Researcher: The surface our nanobody covers on calcium binding protein 39-like protein is mostly helical, with a few loop residues, and mixes charged, polar and hydrophobic side chains.

The target sequence is: MSTLSQVTFLCSPQDLLTRHKLLVAEFLEQNYDVIFEDYEKLLHSENYVTKRQSLKLLGELILDRHNFAIMTKYISKPENLKLMMNLLRDKSPNIQFEAFHVFKVFVASPNKTQPIVEILLKNQPKLIEFLSNFQKERTDDEQFTDEKNYLIKQIRDLKKPTA

The starting nanobody is: QVQLVETGGGLVQPGGSLRLSCTASGFTFGDYGMNWVRQAPGKGLEWLSGISYDGSKTYYVDSVKGRFTISRDNAKNTLYLQMNSLQPDDTAVYFCARDPNRGDDESSPIFYWGQGTQVTVSS

Here is the predicted structure of the unmutated complex.
């Protein structure tokens, strides 16, 4: 009997899936610096496939509700936001799209740090114009359209820190 | 446009209770699952509880099971969190958040957030 079969016998399918995600989240939290240093190298890769797949996986990691500690750490760094803003202007529409799914987390996050707010405010009119025209051909993707419109509103309503 | 507004936060003594509300607008509330998430001072976001679009399923992290109860009233477009037996380490900003997809979307990423309501538990 395989190790997986023994785990399945002890846990329901839903319990097994949840335990797996919690273990992954714990591993990422414990090894954040090492893992994300390597991720940064992959995101700067000259290889298109490597860069695109790394971006896609990054988005999947930081949007997973089991990884909120990881998300908070990643989106607190202004250099990460600047990287995503550069990738939104990549030559490849596929890179642009994957970068959008990471970028949206910086904007939608409820507790942006002051450096993040300052970058978004500095670029506010450019970002609103950019997003308004961003990949308009995706008319059949209702979720993408809703997310894009939501982000435009969030950026437009963003206010300077009072302190 | 999706809008979520939390109310009901405040200052409460240890052992006390609060009921948080989240009023939703800009979307069909009864089509989407909802969540409560909190952030304690100096800490990251912590998912606490979820409820399916029709209220038939509820989920909790272990640390709040038995003390917190999530519920919804789809006729009033309102999500609730009843918090009992509050302790100082429950002090945080509490956010409601909508699931990204319609239906029973238990594991999809959270993207749509409210502005939060402060809960402070102190003597």
């Amino acid at each position: 009997m395989s190790t997986l079969s023994q785990v399945t016998f002890l846990c329901s399918p839903q319990d097994l899936l949840t335990r797996h995600k919690l273990l992954v989240a714990e591993f990422l939290e414990q090894n954040y610096d090492v893992i994300f240093e390597d991720y940064e190298k992959l995101l700067h890769s000259e290889n298109y496939v490597t860069k695109r797949q790394s971006l896609k996986l990054l988005g999947e990691l930081i949007l997973d509700r089991h990884n909120f500690a990881i998300m908070t750490k990643y989106i607190s760094k202004p250099e990460n936001l600047k990287l995503m803003m550069n990738l939104l202007r990549d030559k490849s529409p596929n890179i642009q799209f994957e970068a959008f799914h990471v970028f949206k987390v910086f904007v939608a996050s409820p507790n942006k740090t002051q450096p993040i707010v300052e970058i978004l405010l500095k670029n506010q009119p450019k970002l609103i114009e950019f997003l308004s025209n961003f990949q308009k051909e995706r008319t059949d993707d209702e979720q993408f359209t809703d997310e894009k419109n939501y982000l435009i509103k969030q950026i437009r309503d963003l206010k300077k820190p009072t302190a | 446009q999706v809008q979520l507004v939390e109310t009901g936060g405040g200052l409460v003594q240890p052992g006390g209770s609060l009921r948080l509300s989240c009023t939703a607008s800009g979307f069909t509330f009864g089509d989407y699952g909802m969540n409560w998430v909190r952030q304690a001072p100096g800490k990251g976001l912590e998912w606490l509880s979820g409820i399916s679009y029709d209220g038939s399923k509820t989920y909790y992290v272990d640390s709040v099971k038995g003390r917190f109860t999530i519920s919804r009233d789809n006729a009033k477009n309102t999500l609730y969190l009843q918090m009992n037996s509050l302790q100082p380490d429950d002090t945080a900003v509490y956010f409601c958040a909508r699931d990204p997809n319609r239906g029973d979307d238990e594991s999809s990423p959270i993207f749509y957030w409210g502005q939060g309501t402060q809960v402070t538990v102190s003597s």

Modeller: Every structure and binding effect we discuss is predicted by computation, not measured. Numbering runs sequentially along each chain, without an antibody scheme. Each mutant is built on and compared with the reference, the best design so far.

Researcher: What does R102P/S107R do in the binder's CDR3 loop?

Modeller: It ranks about the same, so the start remains the reference. Pro102 gives up a salt bridge to the target's Glu142, and Arg107 brings positive charge near the target's Lys21. Both look unfavorable, yet the pair is tolerated.

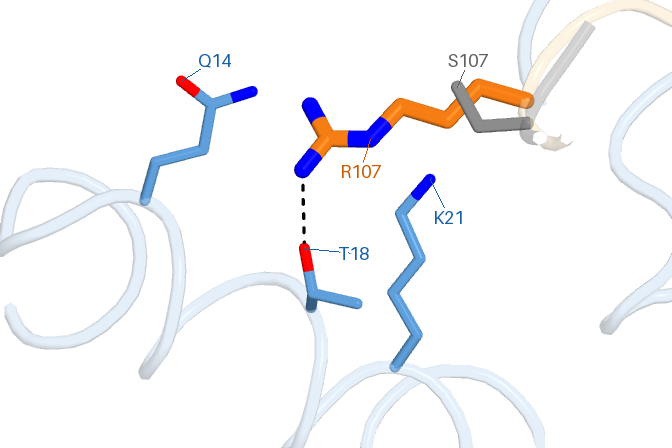
S107R near target Gln14, Thr18 and Lys21, with the old side chain gray, the new one orange and target residues blue. Dashes in these pictures mark polar contacts in a single prediction; the text counts only contacts that most of the models share.

Researcher: And D105W/Y112V?

Modeller: That mutant ranks far worse. Position 105 still only grazes target Arg65, and Val112 packs against target Tyr150 as the tyrosine does. However, the pose shifts, and the binder's Val2 and Ser108 lose contacts. Valine may be a poor substitute for a broad aromatic ring, though neither change is isolated.

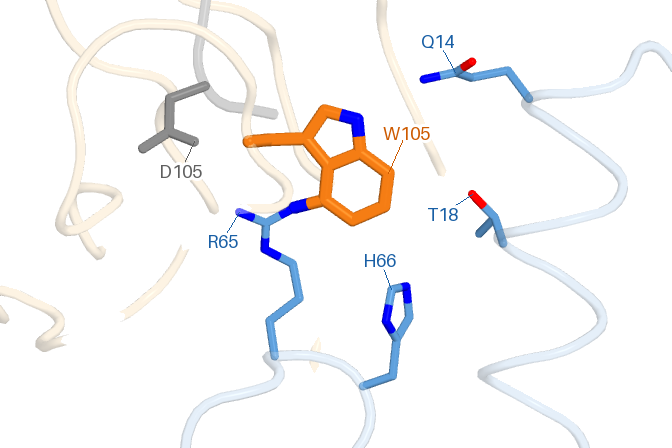
D105W beside target Gln14, Thr18, Arg65 and His66.

Researcher: How does S107D/Y112K fare?

Modeller: It ranks worse, despite new salt bridges from Asp107 to target Lys21 and from Lys112 to target Asp146. Lys112 still lies against target Tyr150, but the binder's Val2 no longer does. The charge pairs perhaps cannot make up for the missing ring.

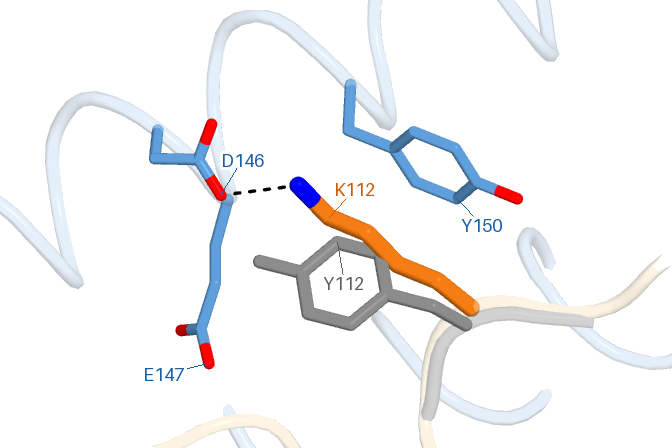
Y112K with target Asp146, Glu147 and Tyr150.

Researcher: What about E106D?

Modeller: The ranking hardly moves. The shorter acid loses a backbone hydrogen bond to target Arg65 and only brushes that residue and Gln14, so the bond seems dispensable.

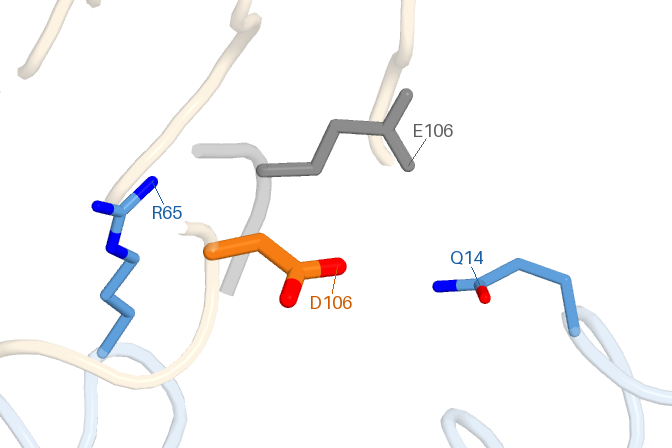
E106D near target Gln14 and Arg65.

Researcher: What comes of D105S/I110P?

Modeller: It ranks level with the reference. Ser105 has no lasting contact. Whereas Ile110 rests against target Arg65 and Phe68, proline only skims Phe68, and the binder's Asn35 also loses its hydrogen bond to Arg65. The contacts don't explain why this costs so little.

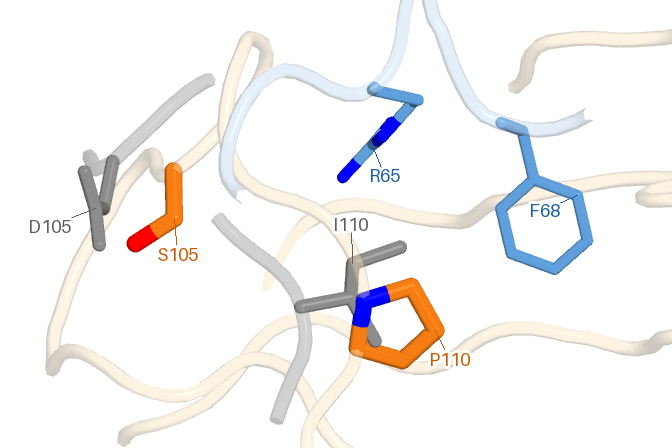
D105S/I110P with target Arg65 and Phe68.

Researcher: And P100L, also in CDR3?

Modeller: This ranks better and becomes the reference. Proline scarcely reaches target Gln143, while leucine packs against both Gln143 and Glu147, plausibly covering the hydrocarbon parts of those polar side chains. The binder's Glu106 also gains a hydrogen bond to target Gln14, while its Arg102 loses the salt bridge to Glu142.

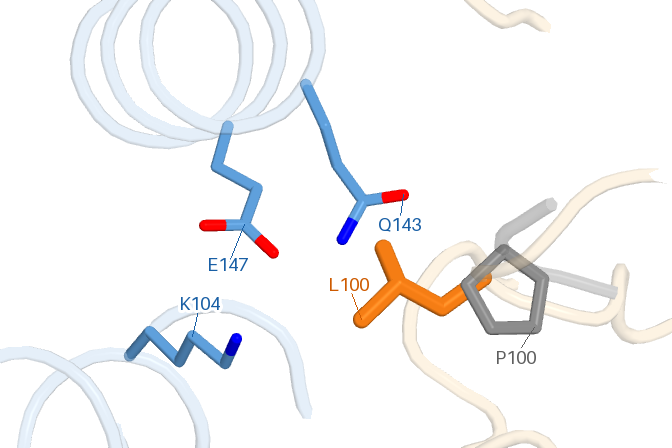
P100L beside target Lys104, Gln143 and Glu147.

Researcher: Where does R102Y/Y112V land?

Modeller: It ranks far worse. Position 102 makes only glancing contact with target Glu142 either way, and Val112 still meets target Tyr150, so the contacts reveal little. Both mutants carrying Y112V fall steeply, which casts suspicion on that change.

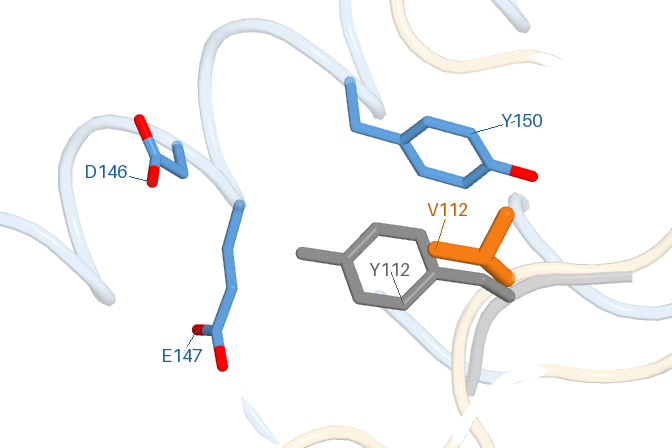
Y112V with target Asp146, Glu147 and Tyr150.

Researcher: What does Y59H do in CDR2?

Modeller: It leaves the ranking essentially unchanged. Neither tyrosine nor histidine holds a steady contact with the target.

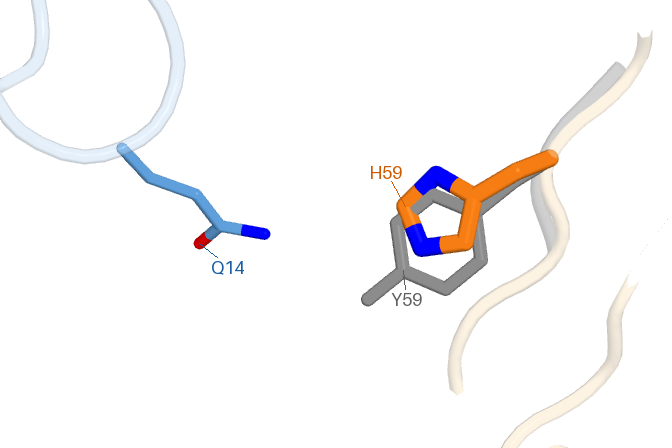
Y59H near target Gln14.

Researcher: How about N35Q/F111E, spanning CDR1 and CDR3?

Modeller: That ranks worse. The binder's Phe111 nestles among target Lys104, Ala108, Glu147, Tyr150 and Leu151. Glutamate packs only against Lys104, gaining a salt bridge but placing negative charge near Glu147. Gln35 loses the hydrogen bond to target Arg65, and the binder's Asp99 loses its salt bridge there, so either change could contribute.

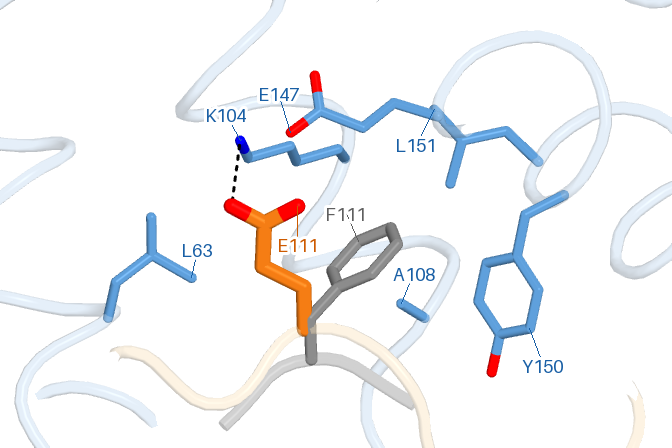
F111E among target Lys104, Ala108, Glu147, Tyr150 and Leu151.

Researcher: And Y59W/F111I?

Modeller: This pair also ranks worse. Trp59 merely brushes target Gln14, while Ile111 retains only target Lys104 from phenylalanine's partners. Hydrophobicity alone is probably insufficient here, though the tryptophan may share the blame.

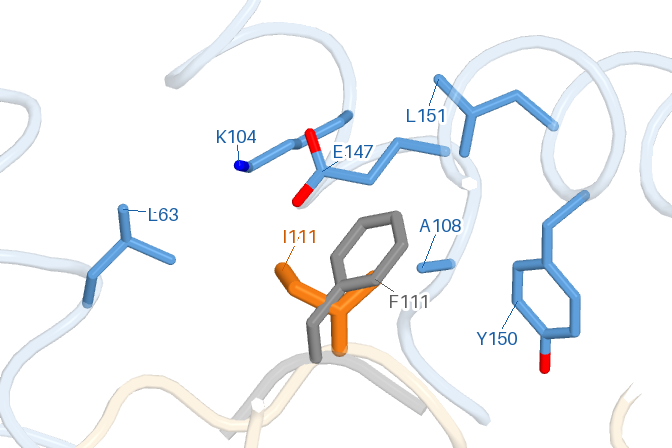
F111I among target Lys104, Ala108, Glu147, Tyr150 and Leu151.

Researcher: What happens with F111Q alone?

Modeller: It ranks worse. Glutamine packs against target Lys104 and Glu147 and hydrogen-bonds to both, but leaves Ala108, Tyr150 and Leu151. Polar bonds apparently don't replace the ring's nonpolar packing.

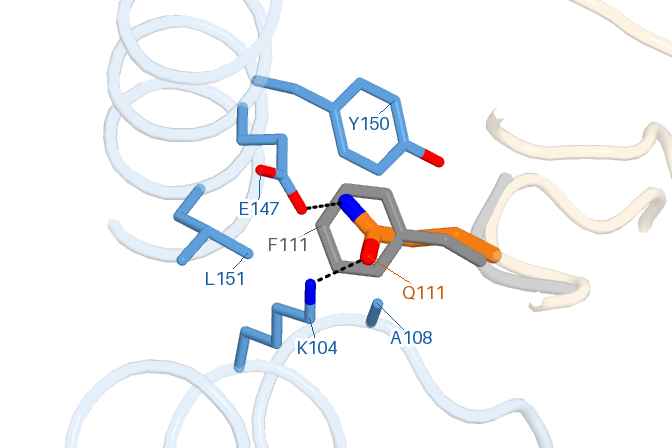
F111Q with target Lys104, Ala108, Glu147, Tyr150 and Leu151.

Researcher: How does L100G/Y112H compare?

Modeller: The mutant ranks worse than the reference. Glycine removes leucine's packing against target Gln143 and Glu147, while His112 keeps a smaller ring on target Tyr150. Either loss of bulk could matter.

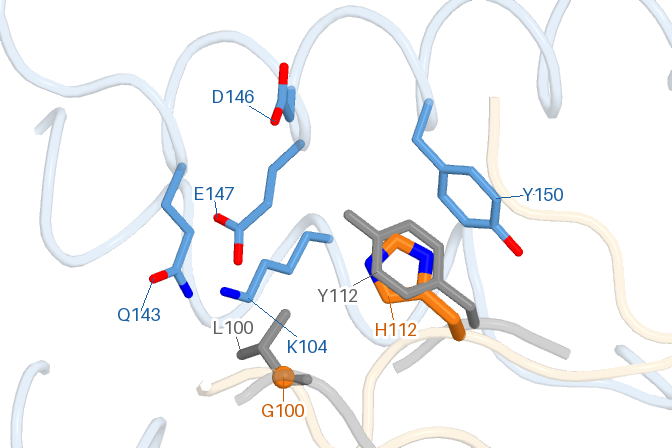
L100G/Y112H near target Gln143, Glu147 and Tyr150.

Researcher: And F111W?

Modeller: Tryptophan ranks worse. It reaches the same target residues as phenylalanine, but the binder's Trp113 loses a backbone hydrogen bond to target Tyr150. The larger ring may nudge the nearby backbone, suggesting that this site suits phenylalanine's size and shape.

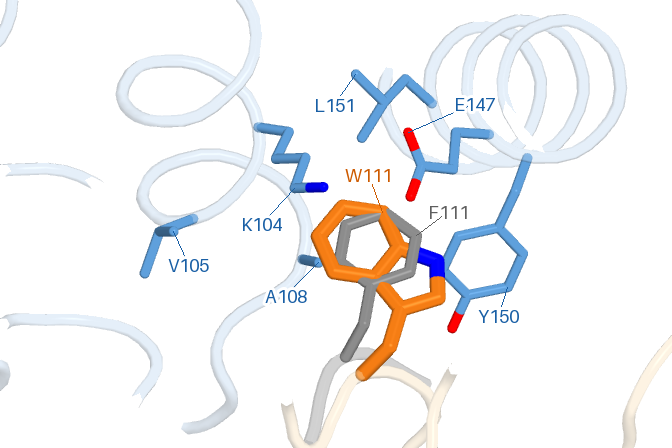
F111W among target Lys104, Val105, Ala108, Glu147, Tyr150 and Leu151.

Researcher: What does N101G/E106D give?

Modeller: Much the same ranking. Position 101 only grazes target Gln143 before and after. Asp106 trades glutamate's packing and hydrogen bond with target Gln14 for a backbone hydrogen bond to target Arg65, possibly an even exchange.

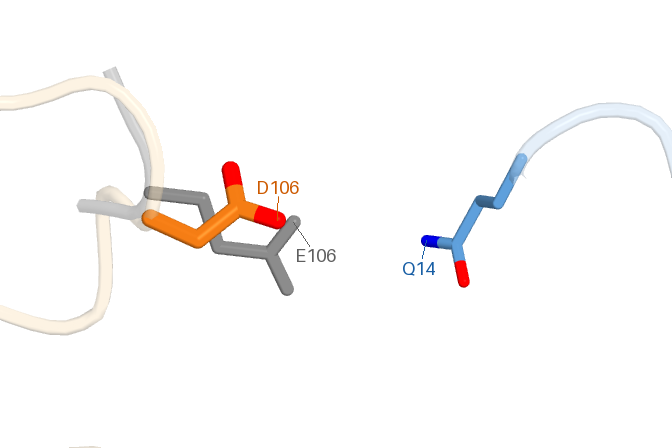
E106D beside target Gln14.

Researcher: What about N35L/D99S?

Modeller: It ranks better, and both changes carry forward. Surprisingly, Asn35's hydrogen bond and Asp99's salt bridge to target Arg65 disappear, and neither replacement makes a stable contact. The binder's Ile110 gains a backbone-to-backbone hydrogen bond with target Leu63, so CDR3 may settle differently. Other contacts are lost too, leaving the explanation uncertain.

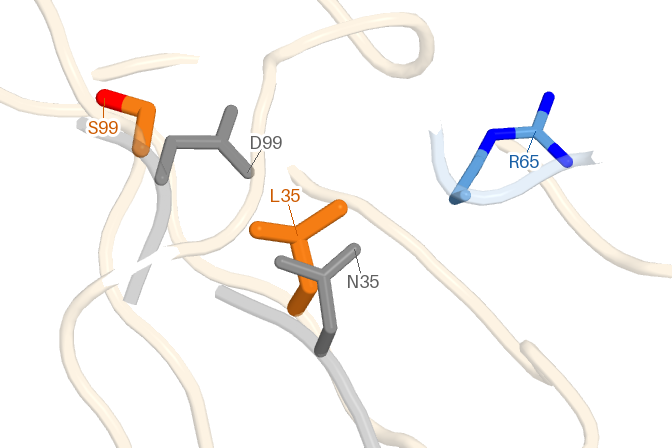
N35L/D99S with target Arg65.

Researcher: And reversing one of those with L35N?

Modeller: That ranks about equal, so Leu35 stays. Neither residue engages the target steadily here. This suggests that the preceding gain owes more to D99S than to the leucine.

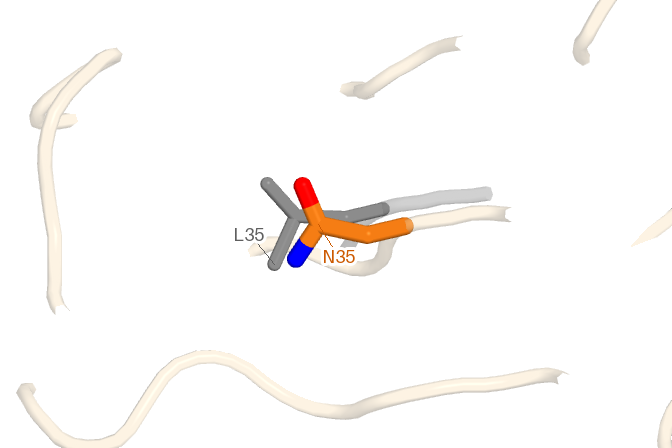
L35N, with no target residue close enough to be drawn.

Researcher: How does Y59F/S99D do?

Modeller: It ranks better and takes over as the reference. Phe59, lacking tyrosine's hydroxyl, packs against target Gln14, and Asp99 restores the salt bridge to target Arg65. The binder's Leu35 now meets Arg65 too, while framework Leu45 and Trp47 gain contacts with target Thr72 and Thr18, respectively. Neither change can be credited alone, and aspartate's value may depend on its neighbors.

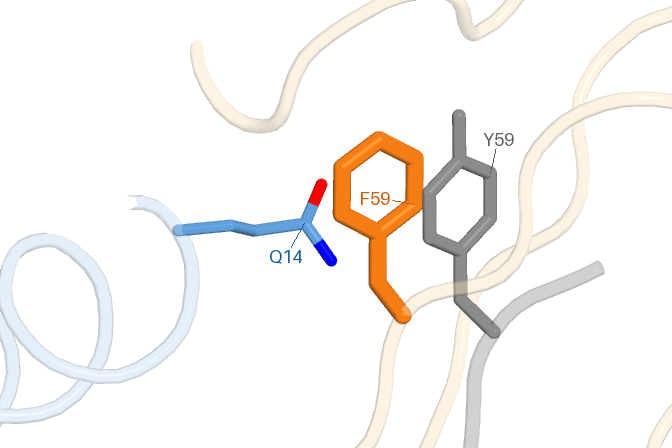
Y59F beside target Gln14.

Researcher: What does S108W do in CDR3?

Modeller: It ranks far worse. Tryptophan lies against target Arg65, but serine's backbone hydrogen bond to that residue is gone, as are the contacts just gained by the binder's Leu35, Leu45 and Trp47. Its bulk probably disturbs the fit, despite a new salt bridge from the binder's Glu106 to Arg65.

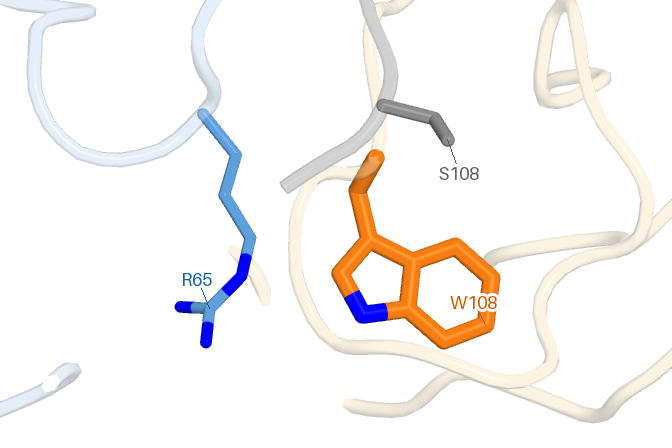
S108W near target Arg65, with the old binder laid onto the new pose.

Researcher: Which design ranks best overall?

Modeller: The one carrying N35L/Y59F/P100L. It ranks far better than the start, and its interface is predicted with confidence.

Its sequence is: QVQLVETGGGLVQPGGSLRLSCTASGFTFGDYGMLWVRQAPGKGLEWLSGISYDGSKTFYVDSVKGRFTISRDNAKNTLYLQMNSLQPDDTAVYFCARDLNRGDDESSPIFYWGQGTQVTVSS

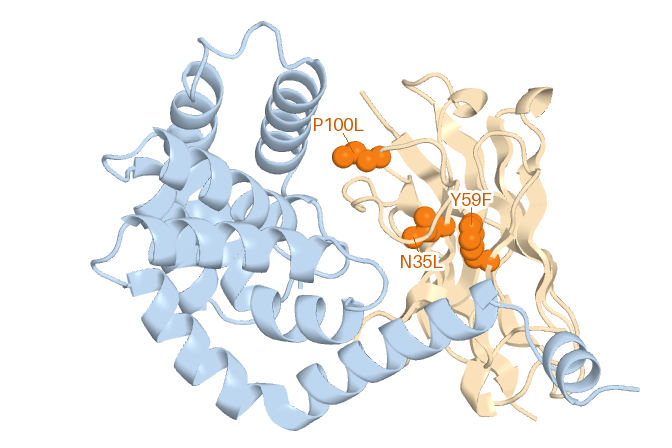
The whole final complex, with the target pale blue, the binder pale orange and side chains that differ from the start as orange spheres.

Researcher: So what does this target want from a binder?

Modeller: The predictions favor well-fitted packing from CDR3: Phe111 among target Lys104, Ala108, Glu147, Tyr150 and Leu151, Leu100 against target Gln143, and probably Tyr112 against target Tyr150. Hydrophobic framework residues Val37, Leu45, Trp47, Phe95 and Trp113 cover target Phe68 and Pro110, though no mutant tests them.

Around target Arg65, the favored combination is Leu35, Asp99 and a small Ser108, accompanied by Phe59 at target Gln14, although serine can also serve at 99. The predictions argue against tryptophan's bulk at binder position 108, against replacing Phe111 with a polar, branched or larger side chain, and against giving up the aromatic rings at 111 or 112 for salt bridges.